A tyrosine on a β-strand marks the site on this target, an archaeal transcription elongation factor. It lies among lysines, glutamates and a phenylalanine, and the binder facing it is an antibody Fv. Every structure and every effect on binding described here is a computer prediction, not a measurement.

Target: MIKLGRRRARRIIKKAKKVIPRLFRCPNCDRVTLSVTVDKDKNMAKVFCSSCKIYFEMDLSDFPLYEPVDIYGYFVDLFNEGEIEVETLTKSEAR

Starting Fv: VH: EVQLVESGGGLVQPGGSLRLSCAASGLTFSKYFMSWVRQAPGKGLEWVSVFTLAGGTNNADSVKGRFTISRDNSKNTLYLQMNSLRAEDTAVYYCARHGPGGEGAVWGQGTTVTVSS VL: DIQMTQSPSSLSASVGDRVTITCRASQSIGDMLNWYQQKPGKAPKLLIYAADYLESGVPSRFSGSGSGTDFTLTISSLQPEDFAIYYCQEINIFIDTFTFGPGTKVDIK

HC and LC denote the binder's heavy and light chains, each numbered sequentially. The tyrosine is target Y55, initially touched by HC F33, L53 and P100 and by LC I93. Each design is built on, and compared with, the best one so far, the working design.

## Design 1

For this binder, LC F98Y is predicted to be roughly binding-neutral. Neither ring makes steady contact with the target from this CDR-L3 position, so the added hydroxyl has no obvious partner. The starting Fv remains the working design.

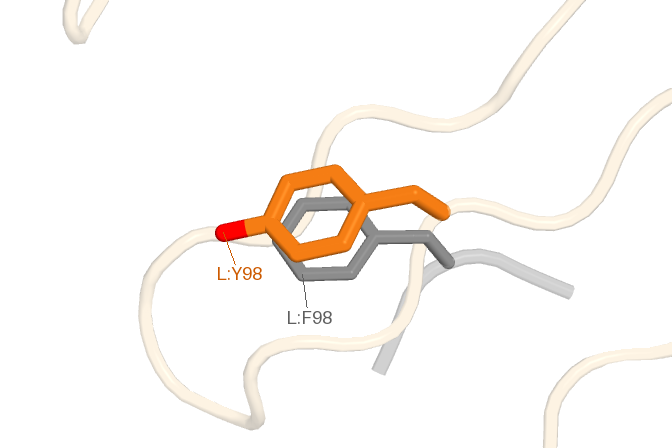
LC F98Y, with no target residue near enough to draw; close-ups show old side chains in gray, new ones in orange and target residues in blue. Here and below, any dashes link polar atoms that lie close in one sampled model; only those that persist from model to model count as bonds in the text.

## Design 2

If the binder takes on HC K31Y+T52R+A54L and LC F94S, its engagement with the target will likely be severely impaired. No reliable pose emerges. Originally, HC K31 pairs with target E85, HC T52 and A54 hydrogen-bond to target E57, and LC F94 rests on target S35, T37 and F48. Any of these could be disrupted, and the set is dropped.

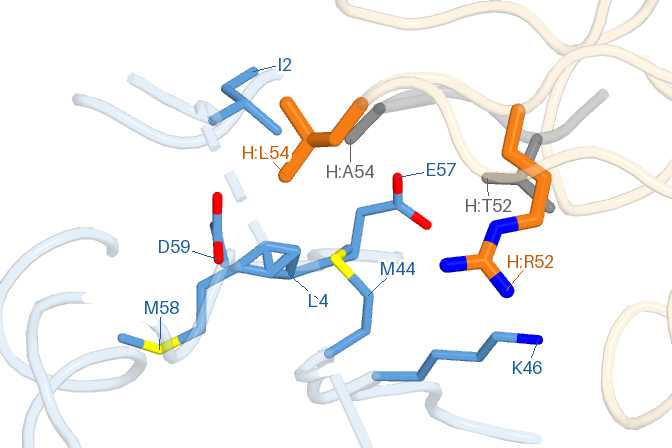
HC T52R+A54L with target residues including M44, K46 and E57.

## Design 3

The thing to know about HC K31H+F33M+T52K+E103I is that it greatly weakens the predicted interaction. The complex cannot be placed confidently. The replaced side chains contact target E85, Y55, E57 and L89, respectively, so blame cannot be assigned to one.

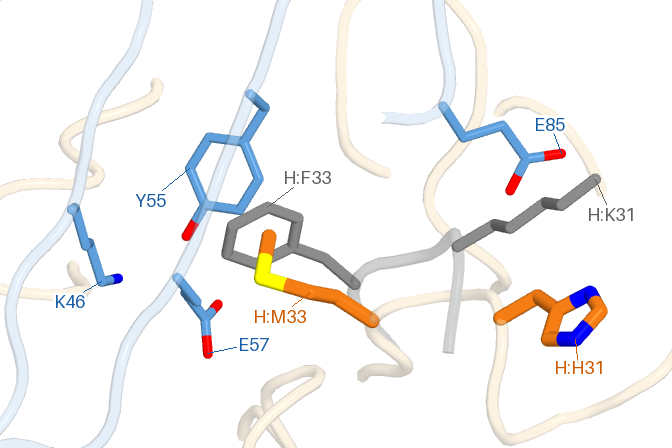
HC K31H+F33M, overlaid on the earlier pose, with target K46, Y55, E57 and E85.

## Design 4

Predicted consequence of HC T52H+T57E+G101E and LC I95F: much weaker binding. Again the pose is unresolved. HC T52 and T57 originally hydrogen-bond to target E57 and K42, HC G101 grazes target F48 and K53, and LC I95 has no lasting contact. Every replacement is larger, so crowding is plausible.

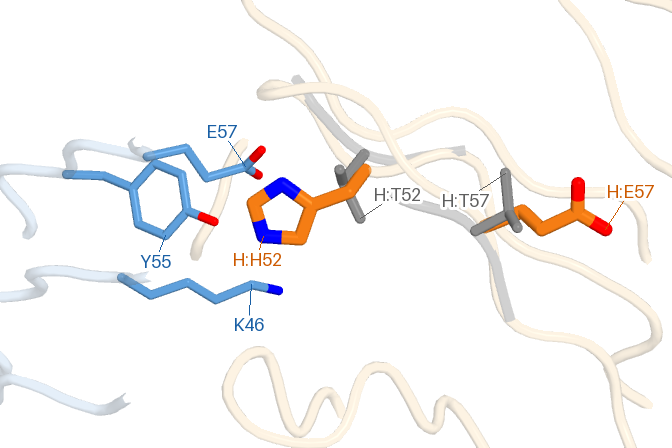
HC T52H+T57E, overlaid on the earlier pose, with target K46, Y55 and E57.

## Design 5

For this binder, LC D96Y is predicted to hinder binding severely. The CDR-L3 aspartate forms a salt bridge with target K46, and with tyrosine there no convincing pose remains. This single mutation suggests that the site needs the negative charge, has no room for a ring, or both.

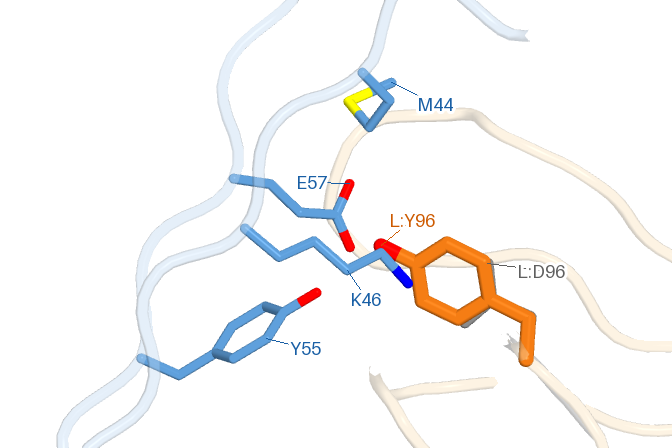
LC D96Y, overlaid on the earlier pose, with target M44, K46, Y55 and E57.

## Design 6

If the binder takes on HC T52S, its engagement will likely be about the same. Serine keeps the CDR-H2 hydrogen bond to target E57, suggesting that the hydroxyl matters more than threonine's methyl. HC L53 gains contact with target E57, and LC S76 with target R95, but without clear benefit, so threonine stays.

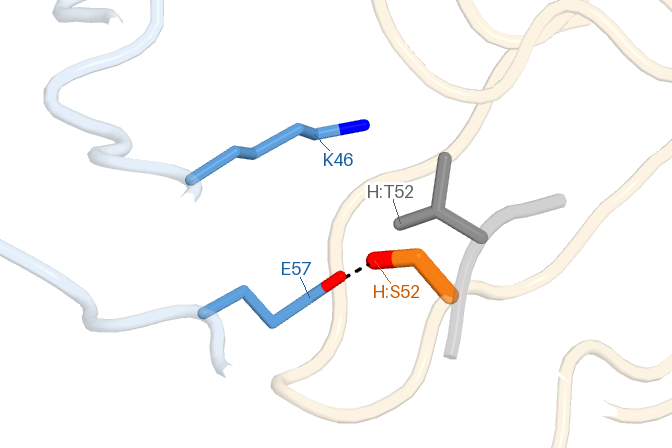
HC T52S with target K46 and E57.

## Design 7

The thing to know about HC F33M and LC Y53S+L54R+D96K is that together they sharply weaken the modelled interaction. The Fv docks differently. HC M33 lacks the phenylalanine's contact with target Y55, LC S53 only brushes target R22 where tyrosine lay against target K91, and LC R54 loses a faint contact with target E93. LC K96 pairs with target E81, perhaps because a lysine would repel the former partner, target K46.

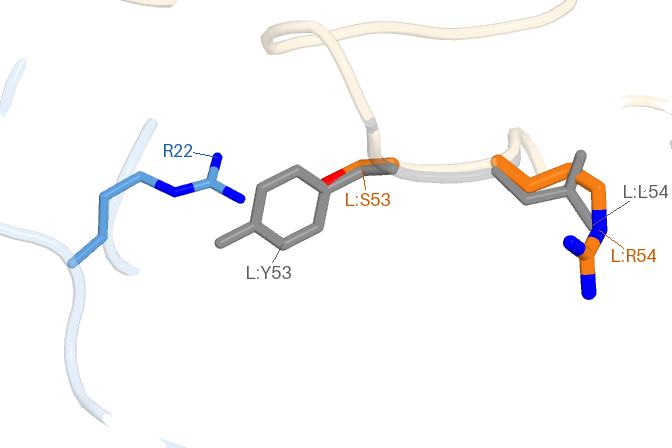
LC Y53S+L54R with target R22, the old binder overlaid on the new pose.

## Design 8

Predicted consequence of HC F33N and LC D52V+F94H+D96W: greatly weakened binding. There is no dependable pose. LC D52 has only glancing contacts to lose, but the other mutations remove the ring beside target Y55, put a polar ring where phenylalanine meets target F48, and take away the acid facing target K46.

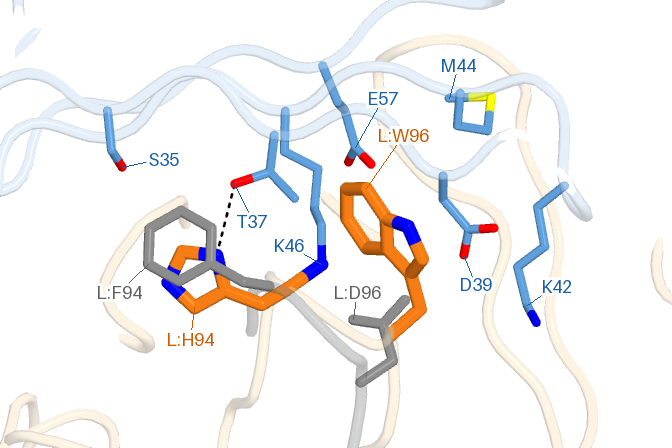
LC F94H+D96W with target residues including S35, T37 and K46.

## Design 9

For this binder, HC F33S+T52D and LC A50Y+I93V are predicted to hinder binding badly. The pose is uncertain. HC F33 and LC I93, both touching target Y55, shrink, while LC A50 grows beside target K53. An aspartate at HC 52 may also repel target E57, where threonine offered a hydrogen bond.

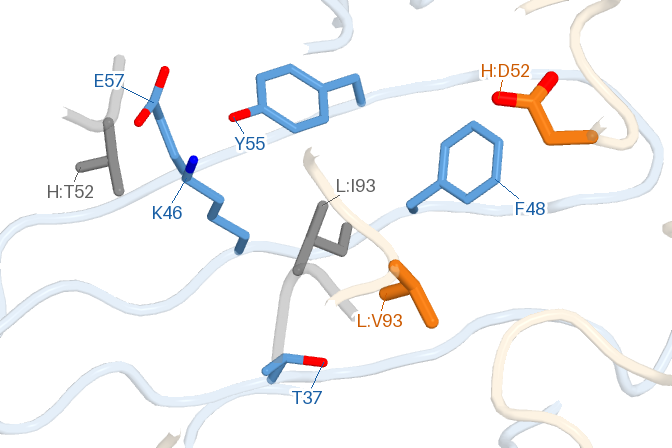
HC T52D and LC I93V with target T37, K46, F48, Y55 and E57.

## Design 10

If the binder takes on HC F33D, its engagement will likely be heavily impaired. This CDR-H1 mutation alone leaves no credible pose. Phenylalanine lies against target Y55, and aspartate offers a charge with little nonpolar surface. Losing the ring is a reasonable explanation, consistent with the other designs that replace it.

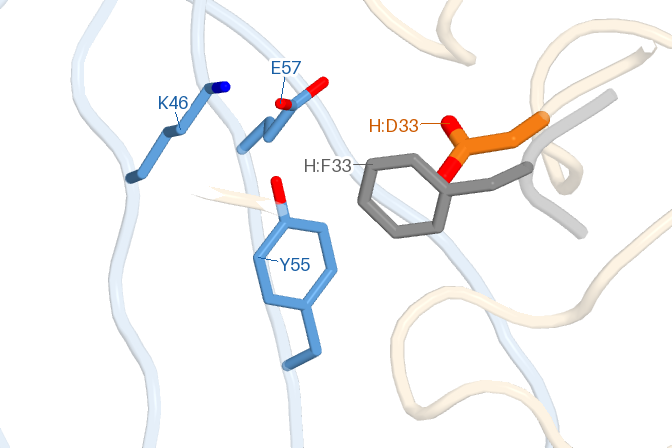
HC F33D with target K46, Y55 and E57.

## Design 11

The thing to know about HC K31E+T52Y+T57P and LC Y53W is that they should weaken the interaction drastically. No pose is well supported. HC E31 would set an acid against target E85, the HC 52 and 57 mutations could disturb hydrogen bonds to target E57 and K42, and LC W53 enlarges the ring on target K91. Their effects cannot be separated.

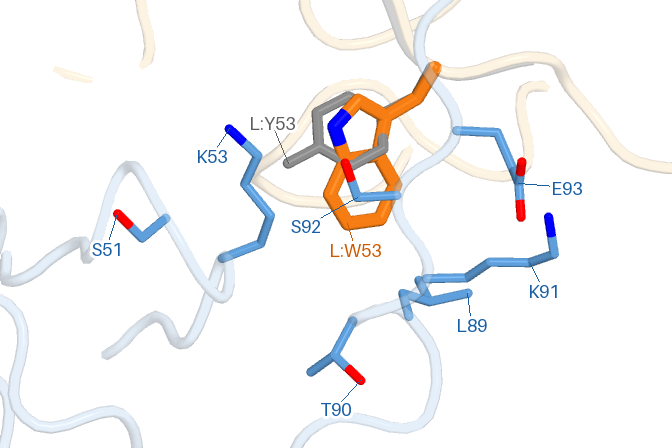
LC Y53W, overlaid on the earlier pose, with target residues including L89, T90 and K91.

## Design 12

Predicted consequence of HC L53I and LC D52G+Y53S+D96I: far weaker binding. With no trustworthy pose, only the old contacts guide us. The swap at HC 53, against target Y55, is conservative, and LC D52 merely skims target E93 and A94. Losing the ring on target K91 and the salt bridge to target K46 looks more disruptive.

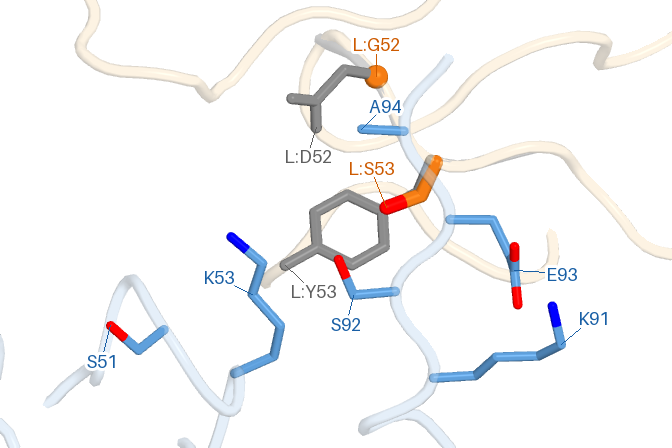
LC D52G+Y53S, overlaid on the earlier pose, with target residues including K91, E93 and A94.

## Design 13

For this binder, HC F33G+G56A+T57I and LC L54I are predicted to hinder binding strongly. The Fv finds no settled placement. HC G56 and LC L54 originally make only light contacts, and HC T57 has a backbone hydrogen bond to target K42. Stripping the ring from beside target Y55 is a likely contributor, though it is not isolated here.

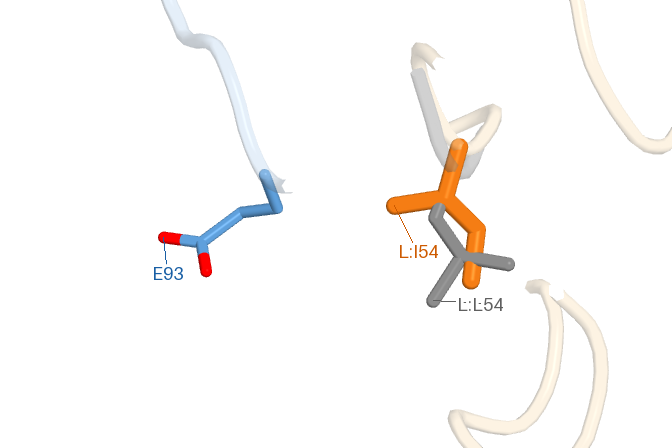
LC L54I, overlaid on the earlier pose, with target E93.

## Design 14

If the binder takes on HC E103R, its engagement will likely be enhanced. The CDR-H3 glutamate simply rests on target L89. Arginine lies along target E87, forms a salt bridge with it and hydrogen-bonds to the backbone of target T88. A long, positive hydrogen-bond donor appears to suit this acidic stretch of loop.

Elsewhere, HC A54 gains contact with target M44, and LC S60 and S76 with target R95, while LC F94 loses target S35. This becomes the working design.

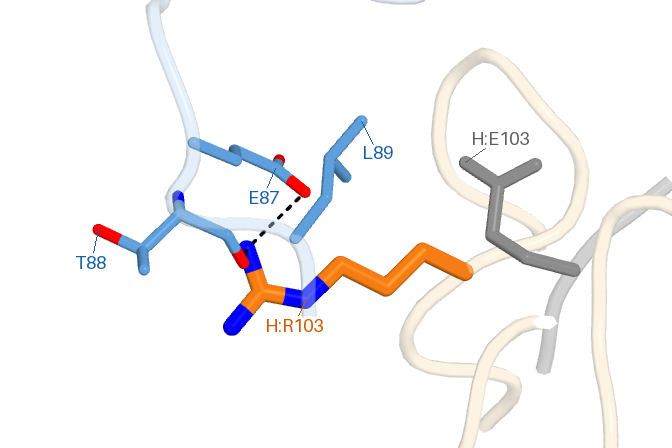
HC E103R with target E87, T88 and L89.

## Design 15

The thing to know about HC L53I+R103E and LC D52S+I93V is that they weaken the predicted interaction. Back as glutamate, HC 103 loses its bonds to target E87 and T88, plausibly the main cost. LC D52, which in the working design forms a salt bridge with target K91 and hydrogen-bonds to target S92, gives way to a serine that scarcely reaches K91. HC I53 and LC V93 both stay against target Y55. The working design is unchanged.

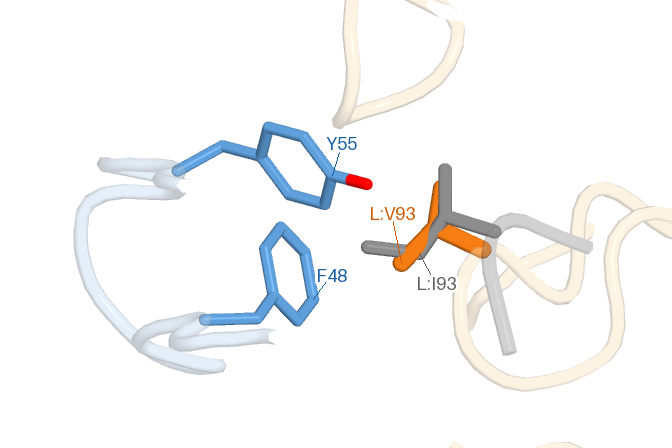
LC I93V with target F48 and Y55.

## Design 16

Predicted consequence of HC T52I+P100V+R103Q and LC A50G: much weaker binding. HC I52 touches target E57 but cannot supply the hydroxyl's hydrogen bond. HC Q103 hydrogen-bonds to target E87 but lacks the salt bridge and the bond to target T88. HC V100 still meets target Y55, and LC G50 loses a marginal contact with target K53. The lost polar bonds probably contribute, and the set is dropped.

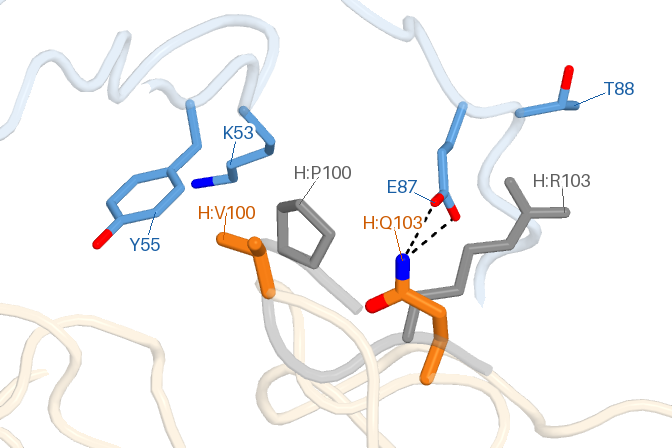
HC P100V+R103Q with target K53, Y55, E87 and T88.

## Design 17

For this binder, HC L53I+A54V and LC D52S+F98Y are predicted to help binding. HC V54 keeps alanine's contacts with target M44 and E57 and extends to M58 and D59. HC I53 stays on target Y55 and E57 and makes a backbone hydrogen bond to E57. LC S52 trades the salt bridge to target K91 for a hydrogen bond and retains the bonds to target S92, while LC Y98 remains out of contact. LC F94 regains target S35, and HC K31 no longer rests on target E85.

The broader valine contact is an attractive explanation, but no design isolates it. All four mutations enter the working design.

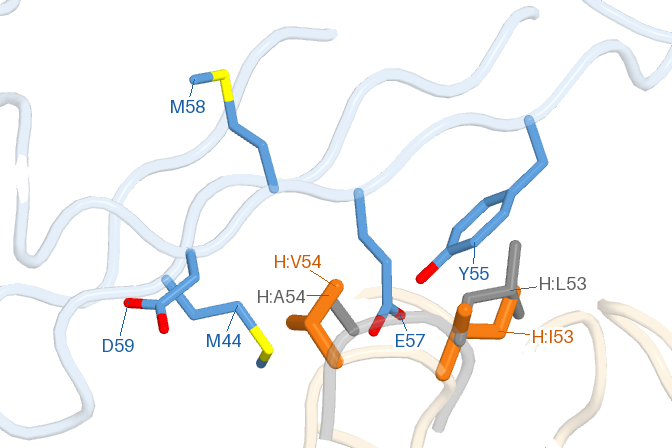
HC L53I+A54V with target M44, Y55, E57, M58 and D59.

## Design 18

If the binder takes on HC I53A+G55S+G56R and LC Y49F, its engagement will likely be severely impaired. HC R56 goes well beyond glycine's slight contact, bonding to the backbone of target K42 and N43 and pairing with target D59. But HC A53 no longer packs against target Y55 and E57, HC S55 makes no steady contact, and HC P100 also leaves Y55. LC F49 keeps its contact with target L89, while LC D96 comes close to the like-charged target E57. The new bonds apparently cannot offset these changes, and the set is dropped.

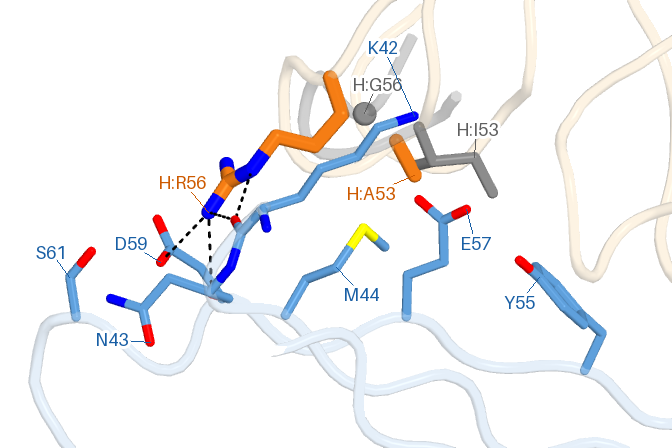
HC I53A+G56R with target residues including K42, N43, Y55, E57 and D59.

## What the target wants

The best overall is design 17, carrying HC L53I+A54V+E103R and LC D52S+F98Y. It has a confidently modelled interface and is predicted to bind far better than the starting Fv.

Final Fv: VH: EVQLVESGGGLVQPGGSLRLSCAASGLTFSKYFMSWVRQAPGKGLEWVSVFTIVGGTNNADSVKGRFTISRDNSKNTLYLQMNSLRAEDTAVYYCARHGPGGRGAVWGQGTTVTVSS VL: DIQMTQSPSSLSASVGDRVTITCRASQSIGDMLNWYQQKPGKAPKLLIYAASYLESGVPSRFSGSGSGTDFTLTISSLQPEDFAIYYCQEINIFIDTYTFGPGTKVDIK

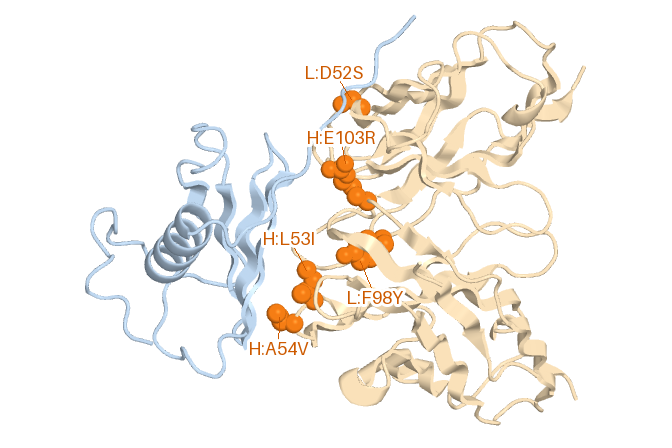
The final complex, with the target in pale blue, the binder in pale orange and the mutated side chains as orange spheres.

The predictions favor nonpolar cover over target Y55 and F48: phenylalanine at HC 33, leucine or isoleucine at HC 53, and the retained HC P100, LC I93 and LC F94. Around this patch they favor matched polar partners, with aspartate at LC 96 for target K46, a small hydroxyl at HC 52 for target E57, and arginine at HC 103 for target E87 and T88. Valine at HC 54 fits beside target M44, and LC 52 to 54 run along target L89 to S92, though support for these comes from contacts and combined mutations.

The clearest things to avoid are an acid at HC 33 or 103 and trading the LC 96 acid for a ring. Bulky or charged residues at HC 52 and alanine at HC 53 also look unfavorable, but they appear only alongside other mutations.